Researcher: The target is 5-formyltetrahydrofolate cyclo-ligase from Ignavibacteriota.

Its sequence is: MTKPQLRTQILSRREALSPEVRAEYSHKITQTLTSLPQFLTAETIHCYLSFGTEVDTSEIRLAAFAAGKRVAIPILEKNTPILKHCIIQEHFEFTNGHWNVPVPTGIEVGLLSAEELAMTEKDIIIVPLVAFDKEKHRLGYGKGFYDRFLQHEKALKIGIAFSLQEVGQIPFESHDEVLSMIITENPQY

The starting minibinder is: MKKIKKKNIAEVMEELLELSKKIYPKLTDEEKELADDFFDDLNFLLFNFSHSSDEFSAEEVLDELKEEVDNEISKKLYKIAKEFLKQFEDR

Structure prediction before any mutation:
Amino acid sequence: MTKPQLRTQILSRREALSPEVRAEYSHKITQTLTSLPQFLTAETIHCYLSFGTEVDTSEIRLAAFAAGKRVAIPILEKNTPILKHCIIQEHFEFTNGHWNVPVPTGIEVGLLSAEELAMTEKDIIIVPLVAFDKEKHRLGYGKGFYDRFLQHEKALKIGIAFSLQEVGQIPFESHDEVLSMIITENPQY
Amino acid sequence: MKKIKKKNIAEVMEELLELSKKIYPKLTDEEKELADDFFDDLNFLLFNFSHSSDEFSAEEVLDELKEEVDNEISKKLYKIAKEFLKQFEDR
């Protein structure tokens, strides 16, 4: 099975999950994440804006805001595989950007490189994924944005996923970056 | 105007998987690498459009996908994707 075929299979499986169950599972994942010692001590939480049937990240960001942490999001730009980043505030509003991915609106904010964001080993990057395996390899959406971003980052790389996104093995070329941790709604994982 | 409904997206993706299983055996190893890029783009677009609104047109997806069509395999796959997506526009 090719990587695109595996993505299609898992995305179809995730799309079949009811919104009610997805919300319940997302809440469980958030409770586990925000209870980690690493979350409690982190100064910056880098957390994507969840979209569609992804694990809902809104409560993670709200918890980070309530704890006085910096919250950063990735920004996709057209014609480059390199992520930019934006430090956000709770009141920010968003619209659809490149490939209909959410971006901030109505507020002129500086875009930062990963170096300018200056995260350290005590900080956390929440990593989106389509599929994962027991060795903490992940299959992303394609194009390699997070693989390039994560390559030189010292921050703790936490994948969040529904348990139905687990596969036996991620294809060989897809495991360049191994996650530090994966959290699902299943407490045994 | 005819639209693909968000509620059907799991079925669309499942049938896309079955379509790809029919296409790949007919490709050379080099052609498969180009097909990988095409199907990754299509999957990403379908995911993003299905979660931007309750419905969307095949044309909206195809307009974005066209920007990535730059070789003989992606040109052929684009024509196939067009016929594929249109079949869902009134389901």

Modeller: All structures here are computed, and every effect on binding is a prediction drawn from them, not a measurement.

Researcher: After Y24K, does the binder attach to the target better than before?

Modeller: No, it is predicted to attach less well. Y24, in the binder's first helix, rests against target T2. With lysine there, the binder cannot be placed reliably, so the new contacts are unknown. A flexible, charged chain may be a poor replacement for the broad face of a ring. The starting sequence remains the working design.

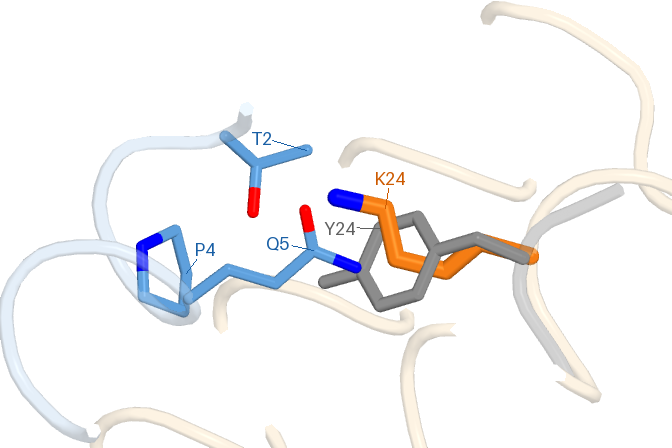
Y24K overlaid on the earlier design's pose, with the old side chain gray, the new one orange, and target T2, P4 and Q5 blue. These views use one predicted model apiece and draw its polar contacts as dashes; the text follows the consensus of the predictions, so the two can differ.

Researcher: Would L16V make the binder better?

Modeller: Probably not; predicted binding looks unchanged. L16, also in the first helix, only grazes target T8, and the shorter valine has no lasting contact with the target. Elsewhere, binder D40 comes against target G142. Trimming a marginal contact while staying hydrophobic seems to cost little. The working design keeps L16.

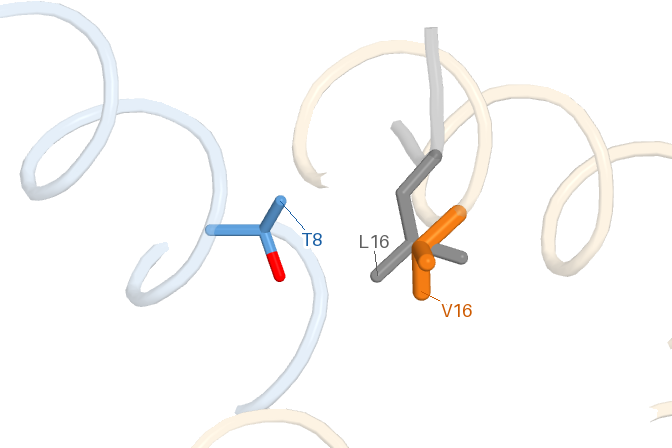
Binder substitution L16V beside target T8.

Researcher: How does the L45F variant fare compared with the working design?

Modeller: It fares better in the predictions. L45, in the second helix, lies against target W99, and phenylalanine keeps that partner. An aromatic ring plausibly meets the flat tryptophan more fully than a branched chain does. Nearby shifts may also contribute: binder F44 trades target V101 for K143, and binder E64 gains a hydrogen bond to W99. L45F is carried forward.

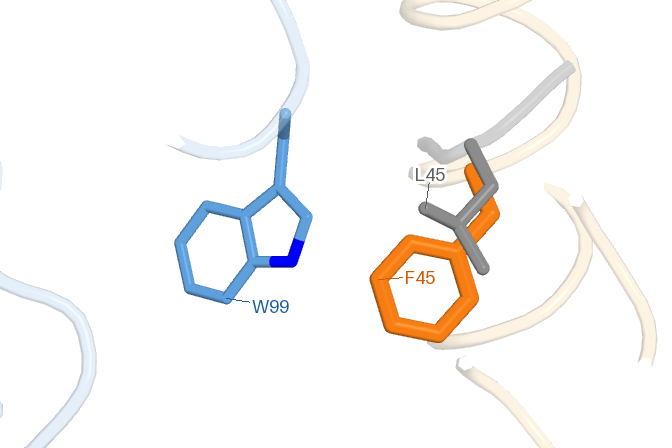
Binder substitution L45F beside target W99.

Researcher: Quick check on L17F: gain, loss, or wash?

Modeller: A large predicted loss. L17 sits in the first helix, nestled against Q5, T8 and Q9 on a target helix. The variant yields no trustworthy arrangement of the complex. The rigid, bulkier ring may not fit where these helices meet, though there are no new contacts to confirm that. L17 stays.

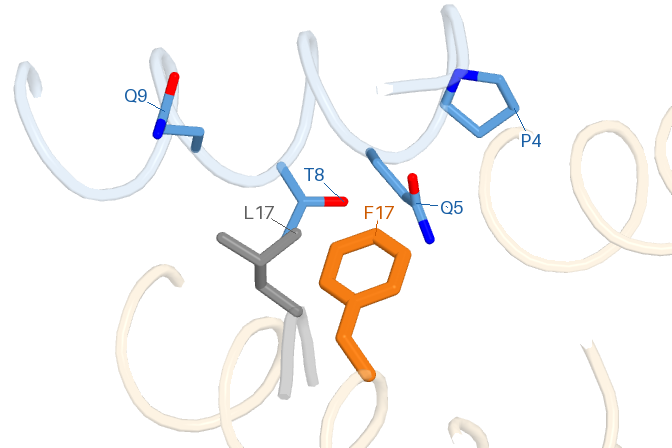
L17F overlaid on the earlier design's pose, with target P4, Q5, T8 and Q9.

Researcher: Is binding lower or higher after K21Q?

Modeller: Neither; it is computed to be essentially the same. K21, in the first helix, just brushes target Q5, and glutamine only skims target M1 and Q5. Binder H51 also picks up a contact with target T53. Position 21 appears peripheral, with little depending on its positive charge. The working design retains lysine.

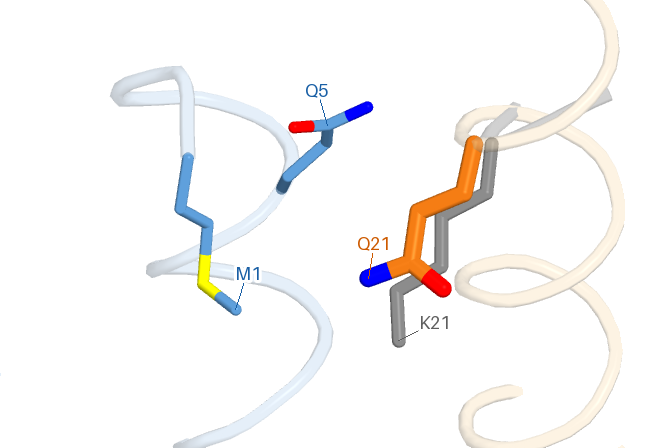
Binder substitution K21Q near target M1 and Q5.

Researcher: Does the binder attach better with H51L?

Modeller: No, it is expected to attach far less well. Binder H51, at the end of the second helix, hydrogen-bonds to target E15 and leans on target loop residues F51 and G52. The leucine variant has no dependable placement. Its side chain cannot form a hydrogen bond, so leaving the E15 carboxylate without this partner is a plausible part of the cost. H51 is kept.

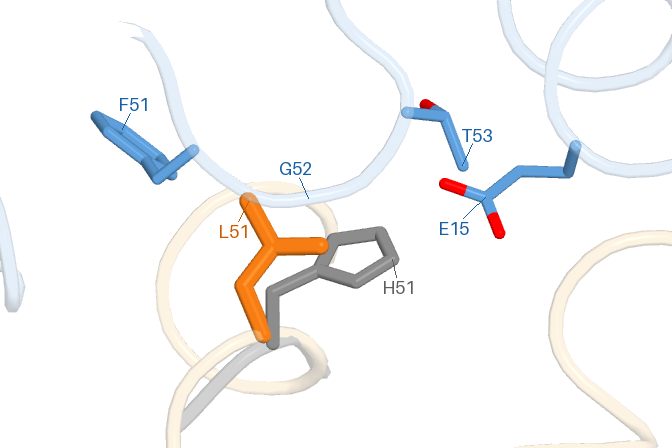
Binder substitution H51L with target E15, F51, G52 and T53.

Researcher: Would F47Y improve the binder?

Modeller: Probably, yes; modelled binding improves. F47, in the second helix, touches target F51, E54 and Y141. Tyrosine keeps the aromatic neighbours F51 and Y141 and meets target L11 instead of E54. It also hydrogen-bonds to target R14 and to the backbone of target F51 and T53. The site seems to suit a ring with a polar tip, since the added hydroxyl can both donate and accept hydrogen bonds. F47Y joins L45F in the working design.

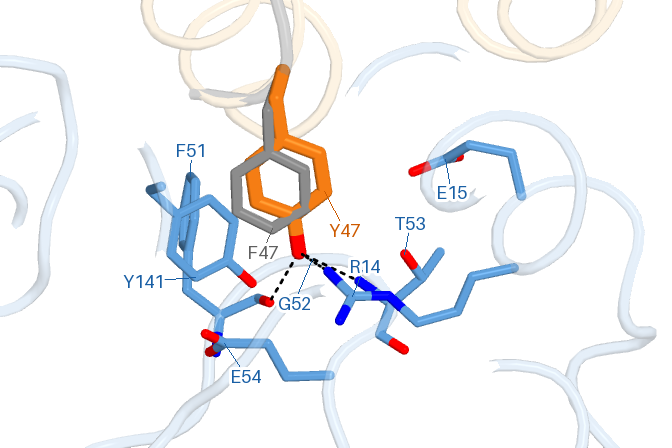
Binder substitution F47Y among target R14, E15, F51, G52, T53, E54 and Y141.

Researcher: How does L17M compare with the working design?

Modeller: It is predicted to fare far worse. Methionine keeps this first-helix position in touch with target Q5 and Q9 and reaches target M1, but gives up leucine's contact with target T8. Binder A10 also loses its contact with target E15. Taken with L17F, this suggests that being hydrophobic is not enough here, and that leucine's compact, branched shape matters. Leucine stays.

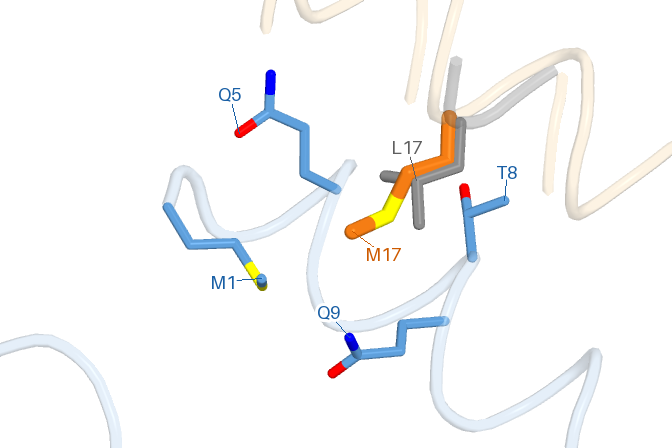
Binder substitution L17M with target M1, Q5, T8 and Q9.

Researcher: Is E67H a gain, a loss, or a wash?

Modeller: A wash, by prediction. E67, in the third helix, forms a salt bridge with target K78, whereas histidine makes no consistent contact with the target. That bridge apparently adds little, as often happens when water competes for the charged groups. The working design keeps E67.

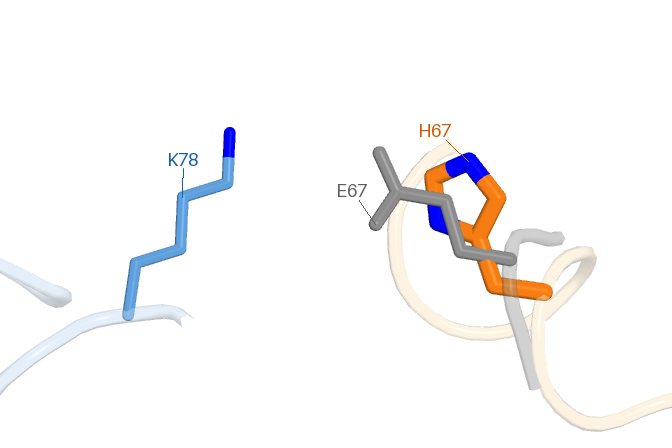
Binder substitution E67H near target K78.

Researcher: Does Y47N leave binding lower or higher?

Modeller: Much lower, as modelled. Asparagine still hydrogen-bonds to target R14, but loses tyrosine's packing against target L11, F51 and Y141 and its bonds to the target backbone. Binder N48 also stops packing against target W99, as does binder H51 against target E15. A polar group alone seems insufficient: the ring probably fills the space and holds the hydroxyl within reach of the loop. Y47 stays.

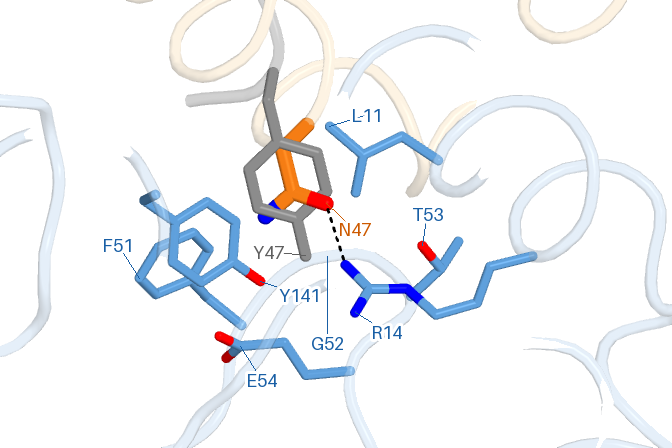
Binder substitution Y47N among target L11, R14, F51, G52, T53, E54 and Y141.

Researcher: With L16E, does the binder hold the target better than before?

Modeller: No, its predicted hold is far weaker. In the current working design, L16 rests against target T8, which glutamate hardly reaches. Neighbouring binder L17 loses T8 too, and a new hydrogen bond from binder E14 to target S12 does not compensate. Since valine is tolerated here, the likely trouble is a charge disturbing the hydrophobic packing of the first helix. L16 is retained.

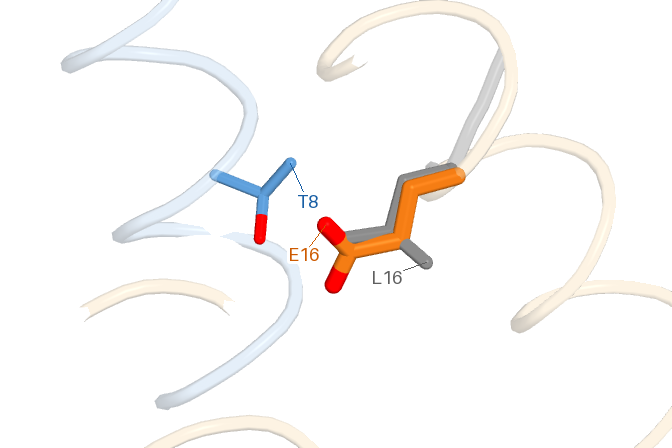
Binder substitution L16E beside target T8.

Researcher: Would M13F make for a better binder?

Modeller: Probably, yes; it is predicted to bind better. M13, in the first helix, contacts target L11 and S12. Phenylalanine keeps these and extends to target T8 and E15, while binder N43 gains a contact with L11. The broad, rigid ring appears to cover successive turns of the target helix more fully than methionine does. M13F enters the working design alongside L45F and F47Y.

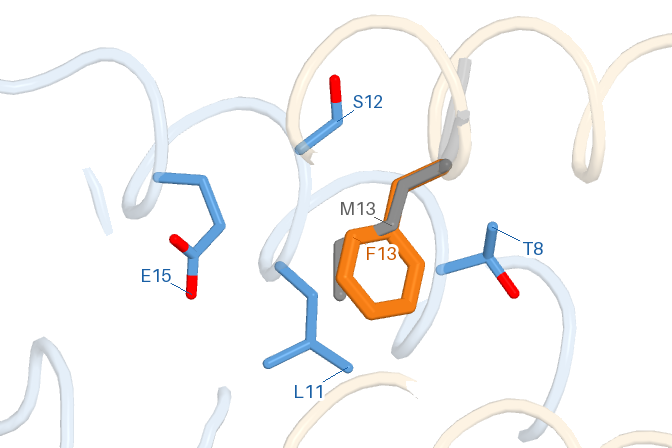
Binder substitution M13F with target T8, L11, S12 and E15.

Researcher: How does the I9V variant fare?

Modeller: About equally, in the predictions. Either side chain at this first-helix position touches target E15. Elsewhere, binder N48 gains a backbone hydrogen bond to target N100, and binder F49 and E64 engage target W99. Against that, binder H51 loses packing with target E15 and F51, and binder S52 with N100. These shifts may offset each other, and isoleucine's extra carbon seems dispensable. I9 stays.

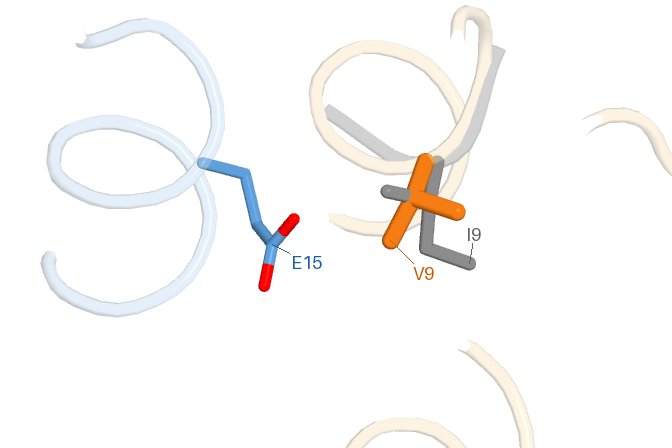
Binder substitution I9V beside target E15.

Researcher: And H51I: gain, loss, or wash?

Modeller: A predicted loss. Isoleucine still lies against target F51 and G52, but lacks histidine's hydrogen bond and packing with target E15. That supports the idea that E15 needs a polar partner here. The contacts do not explain why isoleucine costs less than leucine. The working design keeps H51.

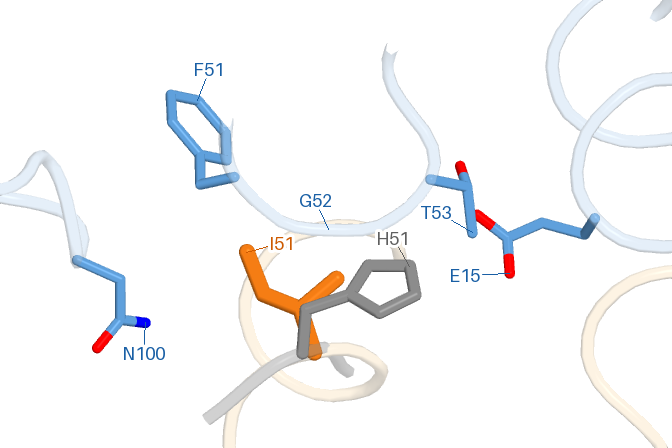
Binder substitution H51I with target E15, F51, G52, T53 and N100.

Researcher: Is binding lower or higher with F49S?

Modeller: Neither; the prediction is essentially unchanged. F49, in the second helix, makes only glancing contact with target N100, and serine has no stable target partner. Binder S52 also slips away from N100. The ring seems to contribute little to this interface despite its size. The substitution is not adopted.

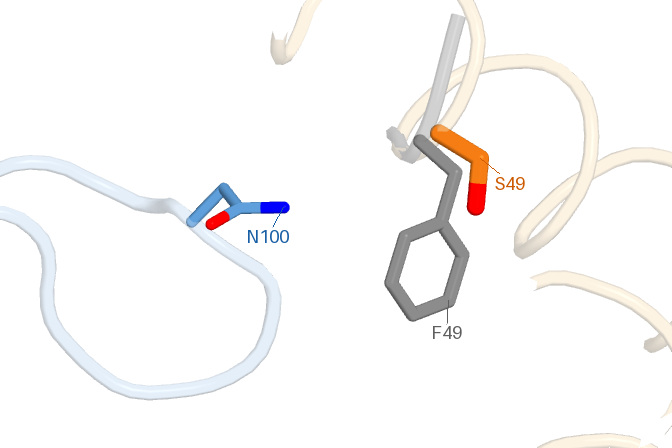
Binder substitution F49S near target N100.

Researcher: Does the binder attach better after H51N?

Modeller: No, it is expected to attach about as before. Asparagine preserves the hydrogen bond to target E15 and the contacts with target F51 and G52. It lacks histidine's packing against E15, though binder Y47 now touches that residue. Set beside leucine and isoleucine, this suggests that donating a hydrogen bond matters more than having the histidine ring. H51 remains.

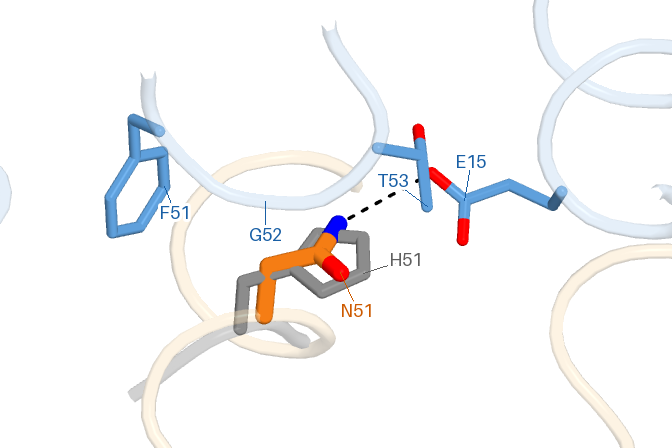
Binder substitution H51N with target E15, F51, G52 and T53.

Researcher: Would A10P make the binder better?

Modeller: Probably not; computed binding looks unchanged. Like alanine, proline makes a backbone hydrogen bond to target S12 and sits against target E15 and A16. Binder F49 gains contacts with target W99 and N100, and binder E64 hydrogen-bonds to W99, while binder N43 loses target L11. Proline often disrupts helices, but may be tolerated this close to the start of the first one. A10 is kept.

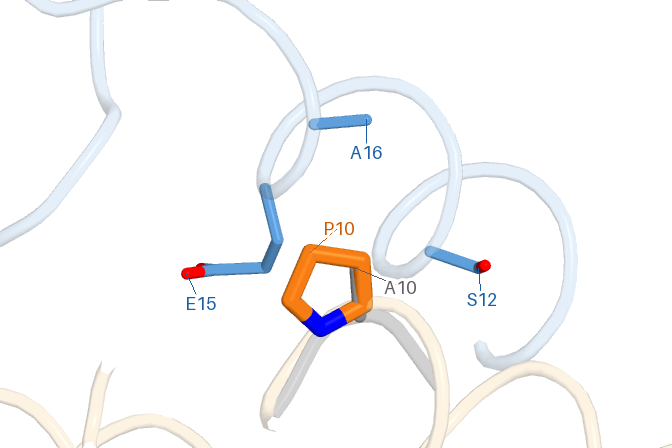
Binder substitution A10P with target S12, E15 and A16.

Researcher: How does F44M fare against the working design?

Modeller: It is predicted to fare about equally. F44, in the second helix, fits against target W99, Y141 and K143, and methionine reaches the same residues. Binder N48 loses its packing with target F51, and binder S52 with target N100, at no evident cost. A sizeable hydrophobic side chain may be enough here, aromatic or not. F44 stays.

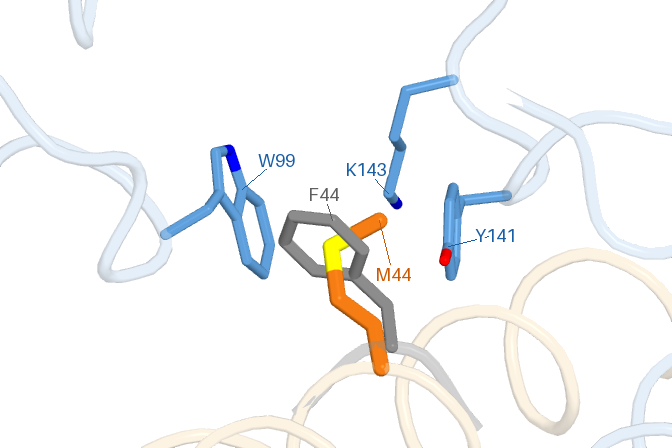
Binder substitution F44M among target W99, Y141 and K143.

Researcher: Which design comes out best overall?

Modeller: The one carrying M13F, L45F and F47Y. It is predicted to bind far better than the starting design, and its interface is modelled with confidence.

Its sequence is: MKKIKKKNIAEVFEELLELSKKIYPKLTDEEKELADDFFDDLNFFLYNFSHSSDEFSAEEVLDELKEEVDNEISKKLYKIAKEFLKQFEDR

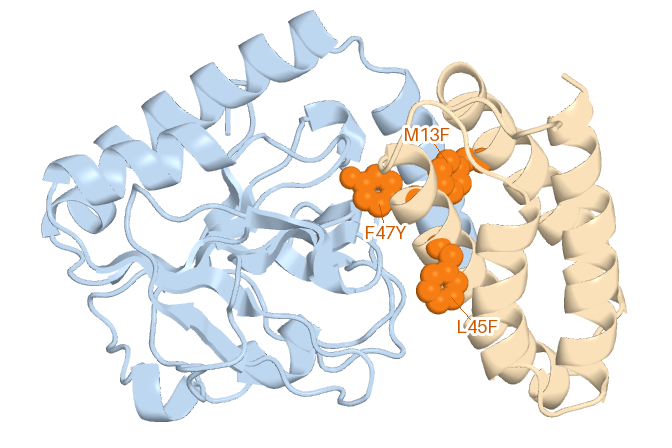
The whole final complex, with the target pale blue, the binder pale orange, and the substituted side chains F13, F45 and Y47 as orange spheres.

Researcher: What does this target want from a binder?

Modeller: Along the target helix from Q5 to A16, the predictions favor hydrophobic side chains of well-matched shape: phenylalanine at binder position 13, leucine at 17, and leucine or valine at 16. Nearby, they prefer tyrosine to lysine at binder position 24, against target T2.

On the binder's second helix, they favor phenylalanine at 45 against target W99, and phenylalanine or methionine at 44. Tyrosine suits 47, where it combines aromatic packing with hydrogen bonds to target R14 and the loop backbone. Position 51 does best with a hydrogen-bond donor for target E15, either histidine or asparagine. In the final model, binder D40 and D41 also form salt bridges with target R7 and K143, and binder N43 and N48 hydrogen-bond to the target backbone, though no variant tests their worth.

The predictions leave some freedom at binder positions 9, 10, 21, 49 and 67. They argue against glutamate at 16, phenylalanine or methionine at 17, a small polar replacement for the ring at 47, and a purely hydrophobic side chain at 51.